Designing a binder against the toxin CcdB: notes on side chains at an interface

The target is the toxin CcdB from Nevskiales.

Target sequence: MARFQAYRNTRPSRAEVPFLLDVQSDLVQTGSRLVVPLVRKERYGRLYTRLNLEFTVEGLAVVAAVSDLAAVDARELREAVADLAAQHAEILSAIDFLISGY

Starting binder sequence: SLFLGAVFNAIQPALATDDEELQRRARRLLRRFARRFGLGDPEALVAKVLRRRDRQRPVWRRRFERHRPDILAAIDAAERS

In silico complex, binder last:
């Protein structure tokens, strides 16, 4: 299971968004993955307290930009660099809040 | 890339309007994305969001009125994705 793994971002956006957090549900296999960008904290200009979670990945302070939830090609998720599964409840709660409303 | 945060931020206020066609489009998108991304049973998700709408209708209605063009554009774009 790759869910709740942080992957290295290989796109040009990696200077601002070093990692992508895989939040794709369980056994759904569609060739795409649902990800939350992990944005460098000093580059993130706003905080929504209910939707933003802070993590440290490879020594970088990052913010899970849940409002920027996106689908990417599953082939882009190659190098897992951290396991954030211990924080799954907070991650899922933030996503639920985005989807279902306040 | 499909930016789902913007999509859900458009779906919610669209469900609070008096425009029944727009409400149908928003519910259809919820079901589609529930299936596509494994967000649970599509009908259960719709019901959950409608319960939140019923509790928050004035707030969601004001958001629609304030951001109507952007919300309509996001709904249109999501349907094409």
């Amino acid at each position: 299971m790759a869910r709740f793994q942080a992957y290295r971002n290989t796109r040009p956006s990696r200077a601002e968004v070093p990692f992508l957090l895989d939040v794709q549900s369980d056994l759904v296999q569609t060739g795409s993955r649902l990800v939350v960008p992990l944005v460098r904290k000093e580059r993130y200009g706003r905080l929504y307290t209910r939707l933003n979670l802070e993590f440290t990945v490879e020594g970088l302070a990052v913010v899970a930009a849940v409002s920027d939830l996106a689908a990417v090609d599953a082939r882009e998720l190659r190098e897992a660099v951290a396991d954030l599964a211990a924080q799954h409840a907070e991650i899922l709660s933030a996503i639920d809040f985005l989807i279902s409303g306040y | 890339s499909l930016f789902l945060g913007a999509v859900f931020n458009a779906i919610q206020p669209a469900l609070a309007t008096d425009d029944e066609e727009l409400q149908r489009r928003a519910r259809r998108l919820l079901r589609r994305f529930a299936r596509r991304f494994g967000l649970g049973d599509p009908e259960a998700l719709v019901a959950k969001v409608l319960r939140r709408r019923d509790r928050q209708r004035p707030v969601w209605r004001r958001r629609f009125e304030r951001h109507r063009p952007d919300i309509l554009a996001a709904i249109d774009a999501a349907e094409r994705s």

Every structure and every binding outcome below was calculated by computer; none was measured in a laboratory.

The first variant is R63→E, on helix 3 of the binder. In the starting design, R63 makes only slight contact with the target's Y102. The predicted binding verdict for R63→E in the binder: worsened. The starting design therefore remains the working design. The substitution swaps a positive charge for a negative one, which may not suit this edge of the site, but the model gives no dependable placement for E63, so the contacts cannot confirm that.

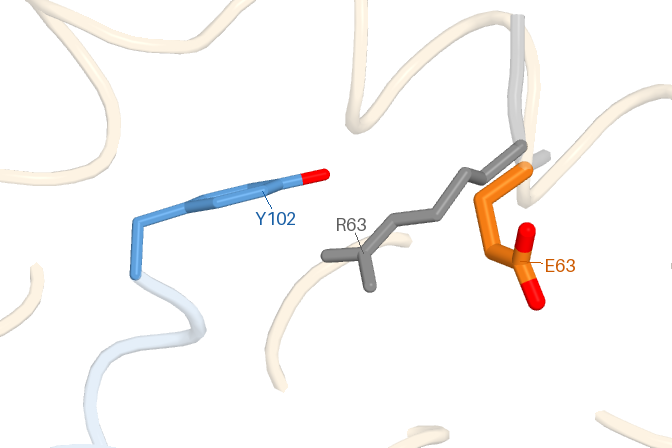
Close-up of R63→E near the target's Y102, with the old side chain in gray, the new one in orange and the target in blue. The close-ups each come from a single predicted structure, whose polar contacts are dashed; the description keeps to bonds found in a majority of the models.

Next comes F37→L, on helix 2. F37 rests against the target's L34 and A71. Introduce F37→L and what you get is a predicted improvement in binding, so L37 is carried forward. L37 now sits against the target's V23, L34, L69 and I95, and its backbone hydrogen-bonds to R3. Its neighbor R36 gains hydrogen bonds to Q24 and S25 and contact with L34, while S1 and Q12 lose theirs to R11 and to the backbone of L98 and I99. A likely reason is that a compact, greasy side chain suits this largely nonpolar patch better than a bulky ring.

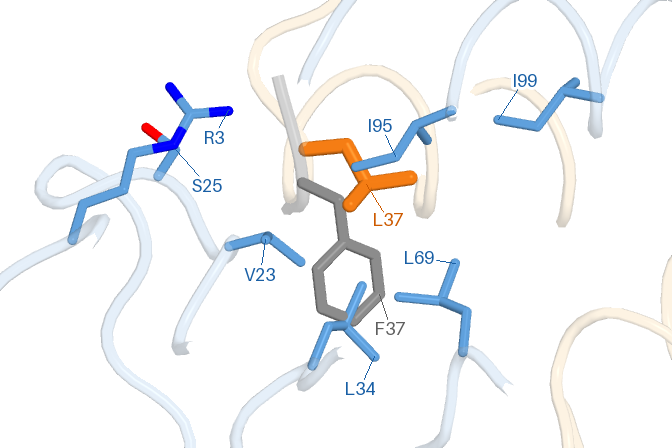
Close-up of F37→L with the target's R3, V23, S25, L34, L69, I95 and I99, the old binder laid onto the new pose.

Staying on helix 2, consider R35→K. R35 only grazes the target's S25 and V28. The R35→K variant, set against the working design, is predicted to be an equivalent binder of the target, and it is not carried forward. K35 makes the same light contacts. The positive charge is kept and little was touching to begin with, which probably explains the lack of change.

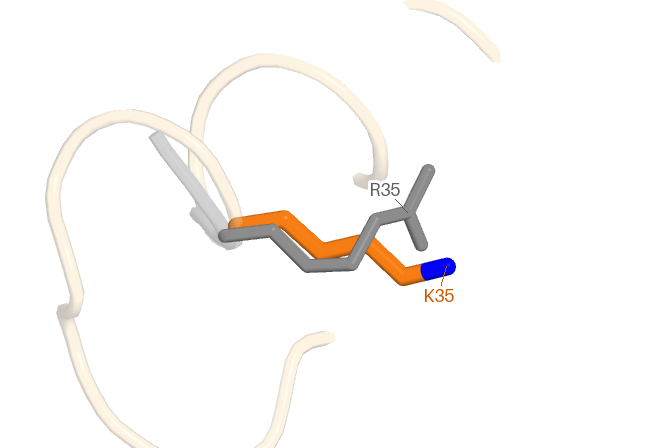
Close-up of R35→K, where no target residue is close enough to be drawn.

On helix 3, the substitution V49→A trims a side chain that sits against the target's S100. With V49→A, the binder is expected to bind just as tightly; the working design stays as it was. A49 has no lasting contact with the target. Elsewhere, L2 and L4 lose backbone hydrogen bonds to A71 and L69, while L2 reaches P37, F8 reaches L69, and R52 hydrogen-bonds to the backbone of L98. These gains and losses may roughly offset one another.

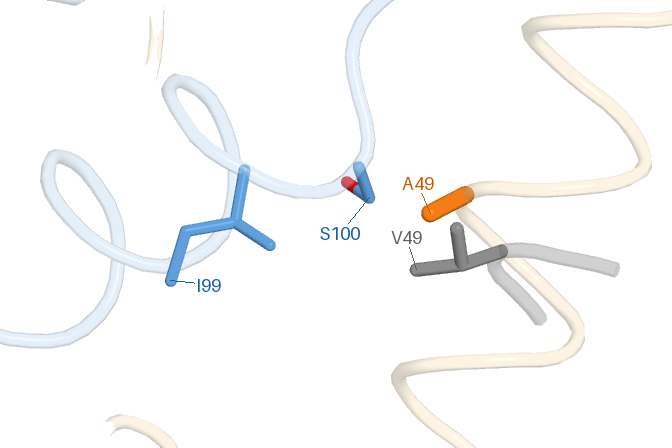
Close-up of V49→A with the target's I99 and S100.

Also on helix 3, L45 lies against the target's I99, and the substitution L45→T replaces it with a smaller, more polar side chain. L45→T is predicted to be binding-neutral and is set aside. T45 only brushes I99. The loss of greasy contact would be expected to cost something, so the contacts alone do not explain why the prediction holds steady.

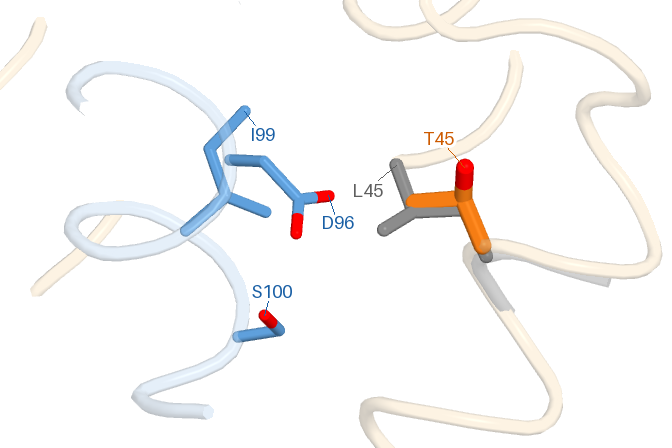
Close-up of L45→T with the target's D96, I99 and S100.

Now R24→E, at a helix 2 position where the arginine has no lasting contact with the target. The R24→E variant is likely to bind the target about as well as the working design, which is kept. E24 makes no lasting contact either. Small changes appear elsewhere, with F3 meeting the target's A70 and R36 meeting V28. Reversing a charge probably matters little here because the side chain is away from the interface.

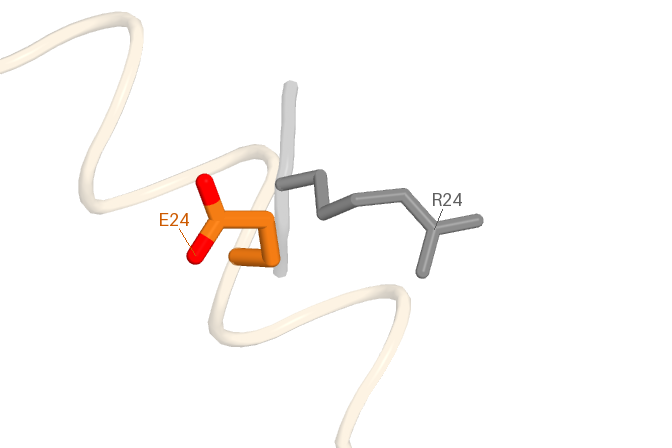
Close-up of R24→E, where no target residue is close enough to be drawn.

Return to position 37 with L37→A. In the working design L37 fills space against the target's V23, L34, L69 and I95, and its backbone hydrogen-bonds to R3. The predicted binding verdict for L37→A in the binder: worsened. L37 stays. A37 keeps the backbone bond to R3 but loses all four side-chain contacts; L4 picks up A70 and F8 picks up L69, apparently without making up the difference. Alanine is probably too small to cover this patch.

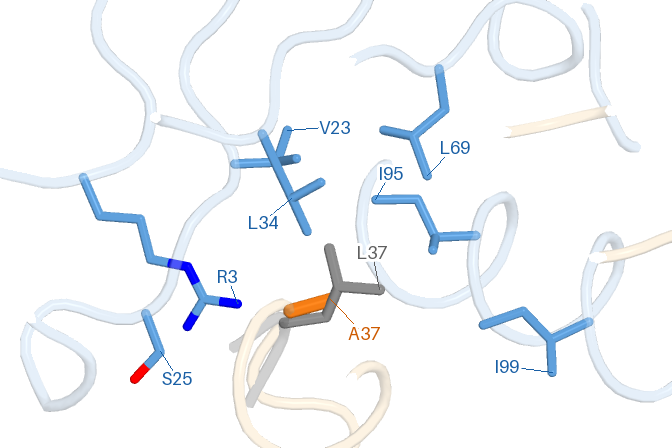
Close-up of L37→A with the target's R3, V23, S25, L34, L69, I95 and I99.

Position 45 appears again, this time as L45→I. The leucine sits against the target's I99. Introduce L45→I and what you get is no predicted shift in binding, so the leucine remains. I45 lightly touches D96 and I99, and S1 forms a hydrogen bond to R11. Leucine and isoleucine are equally greasy and nearly the same size, which fits a neutral result.

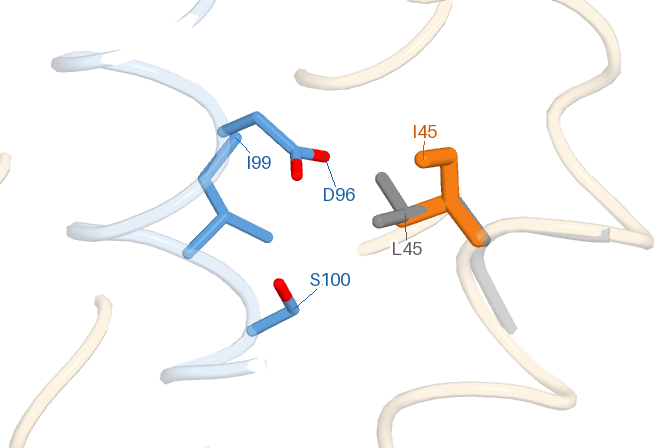
Close-up of L45→I with the target's D96, I99 and S100.

The substitution F3→H is in the loop at the start of the binder, where F3 rests on the target's D68. The F3→H variant, set against the working design, is predicted to be an equivalent binder of the target, and F3 is retained. H3 makes only light contact with D68, L69 and A70. The phenyl ring's contact seems to contribute little, since a more polar ring does as well.

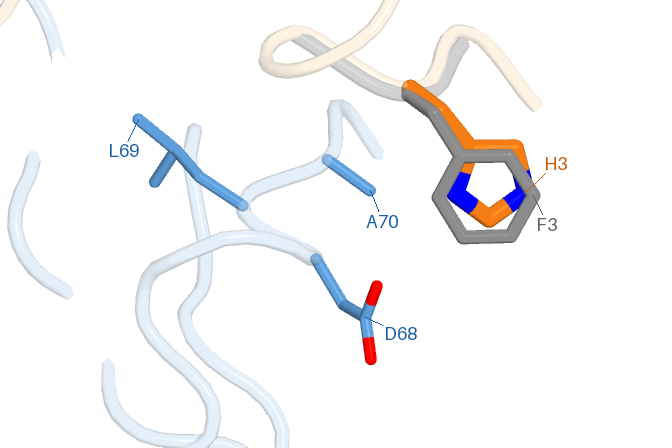
Close-up of F3→H with the target's D68, L69 and A70.

Position 37 is tried once more, as L37→W. The leucine still covers the target's V23, L34, L69 and I95, with its backbone bonded to R3. With L37→W, the binder is expected to bind less tightly, so L37 stays. The model cannot place W37 with confidence, and there are no reliable new contacts to read. Tryptophan is much larger than leucine, and that bulk may be more than the patch can accept.

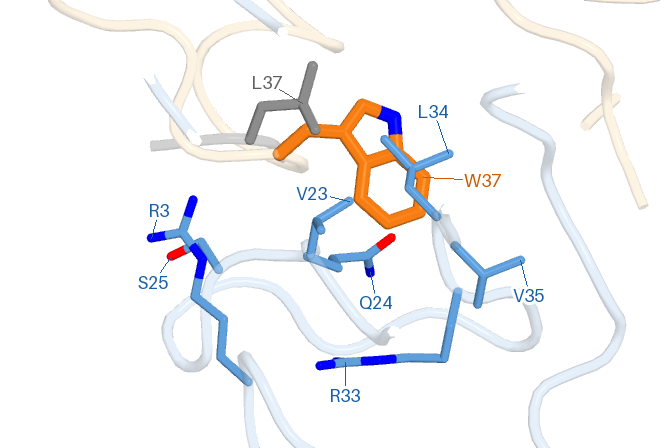
Close-up of L37→W with the target's R3, V23, Q24, S25, R33, L34 and V35, the variant laid onto the earlier design's pose.

This variant pairs two substitutions, Q12→R + Q56→H. Q12, on helix 1, lightly touches the target's I99; Q56, on helix 3, has no lasting contact. Q12→R + Q56→H is a predicted gain for binding, and both are carried forward. R12 hydrogen-bonds to the backbone of L98 and I99 and rests on G101, while H56 only grazes Y102. R52 now sits against S100 rather than G101, and K48 loses its contact with S100. The new hydrogen bonds make R12 the likelier contributor, but the two substitutions were not tested apart.

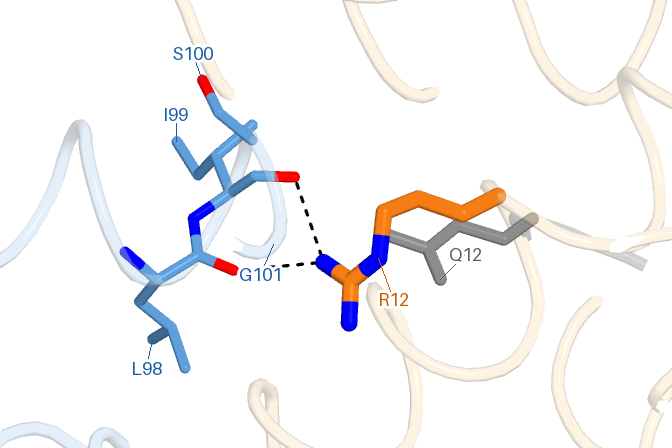
Close-up of Q12→R with the target's L98, I99, S100 and G101.

Another pair follows: F8→H + R52→Y. F8, on helix 1, lies against the target's L98 and I99. R52, on helix 3, hydrogen-bonds to the backbone of S100 and sits against S100 and Y102. The F8→H + R52→Y variant is likely to bind the target far less avidly than the working design, which is unchanged. Neither new side chain is placed with confidence. The pair removes a greasy contact and a positive charge together, so this result cannot say which loss matters more.

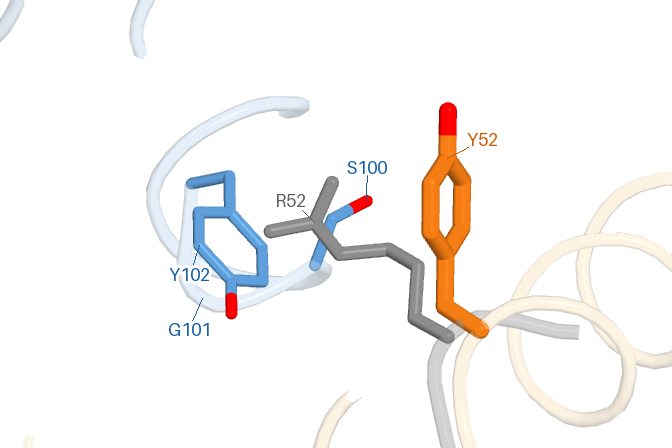
Close-up of R52→Y with the target's S100, G101 and Y102, the variant laid onto the earlier design's pose.

Back in the first loop, try F3→N. F3 now rests on the target's D68 and A70. The predicted binding verdict for F3→N in the binder: improved. N3 joins the working design. It touches S67, D68 and L69 only lightly, so the contacts do not account for the gain. One possibility is that a small polar side chain is more at ease beside S67 and D68 than a large greasy one.

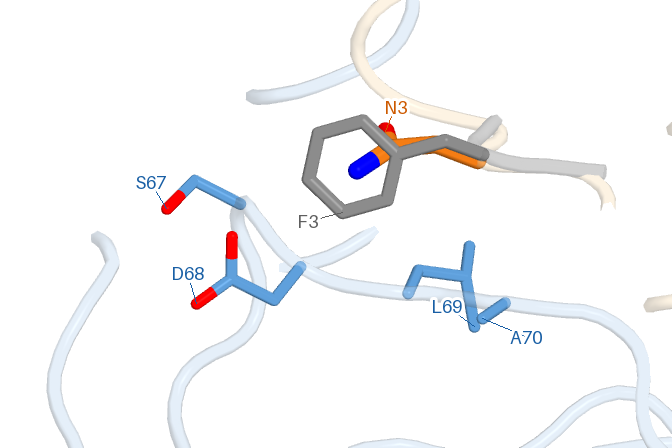
Close-up of F3→N with the target's S67, D68, L69 and A70.

Position 8 is now changed alone, as F8→V. The phenylalanine sits against the target's L98 and I99. Introduce F8→V and what you get is a predicted improvement in binding, so V8 is carried forward. V8 keeps I99, while L4 moves onto L98 and I99 and G5 gains a backbone-to-backbone hydrogen bond with S67. In exchange, L2 loses its backbone bond to A71, L4 loses L34, and R12 loses G101. The smaller side chain may let this end of the helix settle closer to the target.

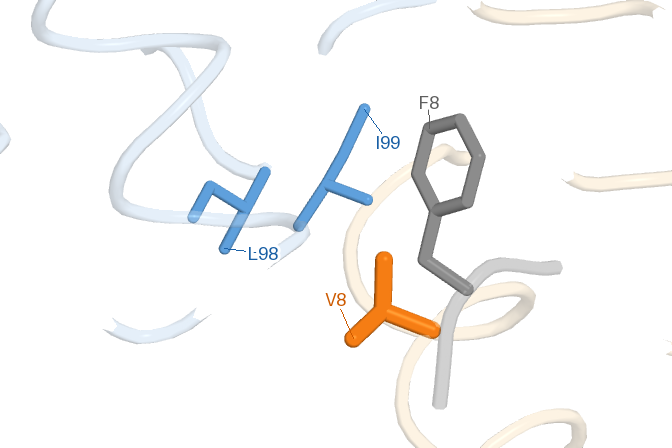
Close-up of F8→V with the target's L98 and I99.

One turn or so earlier on helix 1 is G5, the site of G5→H. The glycine's backbone hydrogen-bonds to the backbone of the target's S67. The G5→H variant, set against the working design, is predicted to be a much weaker binder of the target, and G5 is kept. H5 sits against S67, but the backbone bond is gone, and V49 and R52 lose contact with I99 and Y102. Glycine has no side chain, so histidine probably adds bulk where there is little room.

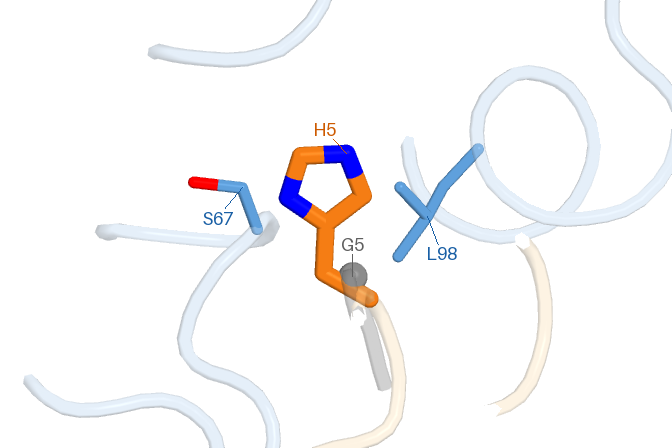
Close-up of G5→H with the target's S67 and L98.

Position 35 is revisited with R35→V. The arginine lightly touches the target's S25 and V28. With R35→V, the binder is expected to bind just as tightly, and the working design does not change. V35 brushes the same two residues. Since lysine was also neutral here, neither the charge nor the length of this side chain seems to matter much.

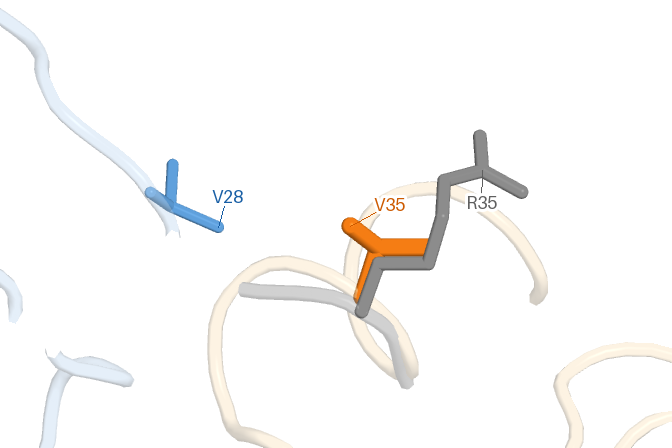
Close-up of R35→V with the target's V28.

Its neighbor is the subject of R36→I. R36 hydrogen-bonds to the target's Q24 and S32, sits against Q24 and L34, and shares a backbone-to-backbone hydrogen bond with S25. R36→I is predicted to be a large loss for binding, so R36 stays. I36 keeps the contacts with Q24 and L34 and the backbone bond to S25. What disappears is the hydrogen bonding to Q24 and S32, which isoleucine's nonpolar side chain cannot supply; that is the likely cost.

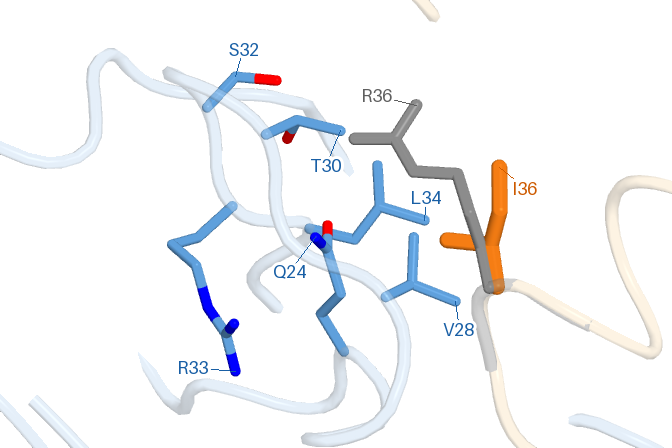
Close-up of R36→I with the target's Q24, V28, T30, S32, R33 and L34.

Position 52 is now changed alone, as R52→E. The arginine hydrogen-bonds to the backbone of the target's G101 and lies against G101 and Y102. The R52→E variant is likely to bind the target far less avidly than the working design, which keeps R52. E52 only grazes S100, G101 and Y102. The lost hydrogen bond, together with the reversed charge, is a reasonable explanation.

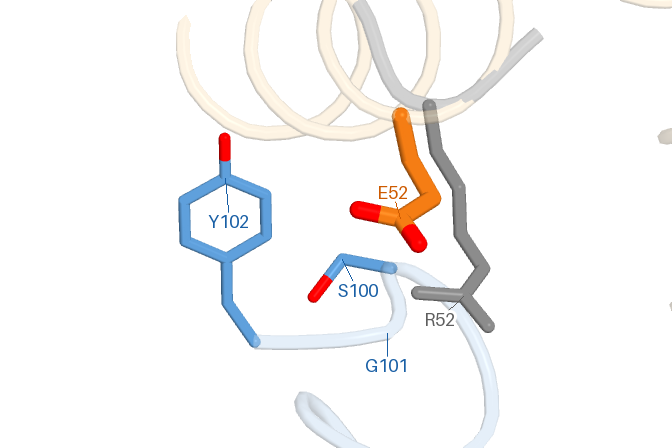
Close-up of R52→E with the target's S100, G101 and Y102.

The best design overall is the working design as it now stands, carrying F37→L, Q12→R + Q56→H, F3→N and F8→V. It is predicted to bind far better than the starting design, with a confidently modeled interface.

Final binder sequence: SLNLGAVVNAIRPALATDDEELQRRARRLLRRFARRLGLGDPEALVAKVLRRRDRHRPVWRRRFERHRPDILAAIDAAERS

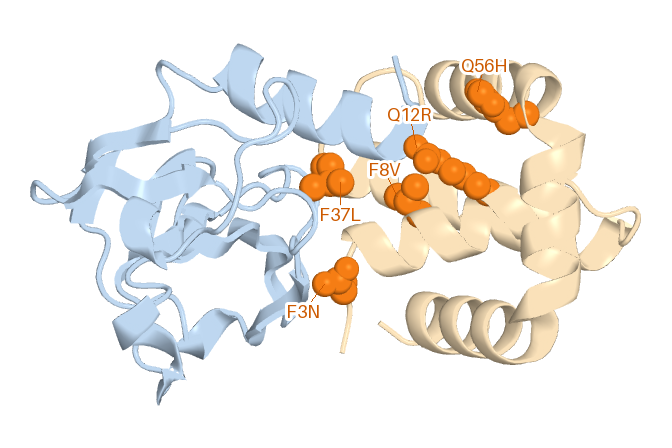
The whole final complex, with the target in pale blue, the binder in pale orange, and the side chains that differ from the start as orange spheres.

What, then, does this target want from a binder? The predictions favor a medium-sized greasy side chain at position 37, against the target's V23 and L34: leucine does better there than phenylalanine, alanine or tryptophan. They favor arginine at 36, to hydrogen-bond with Q24 and S32, and at 52, to reach the backbone of G101. Position 5 is best left as glycine, beside S67. At position 8, valine against I99 is favored over phenylalanine; histidine was tried only alongside a change at 52, so its own effect is unknown. Arginine at 12 probably helps by bonding to the backbone of L98, though it arrived together with H56. Asparagine is favored at 3, for reasons the contacts leave open.

Other positions are forgiving. Lysine or valine at 35, threonine or isoleucine at 45, alanine at 49 and glutamate at 24 all left the prediction about level. K48, which forms a salt bridge with the target's D96, was never varied, so its importance is untested. The changes to avoid are a negative charge at 52 or 63, a greasy replacement for R36, a bulky side chain at 5, and either too little or too much bulk at 37.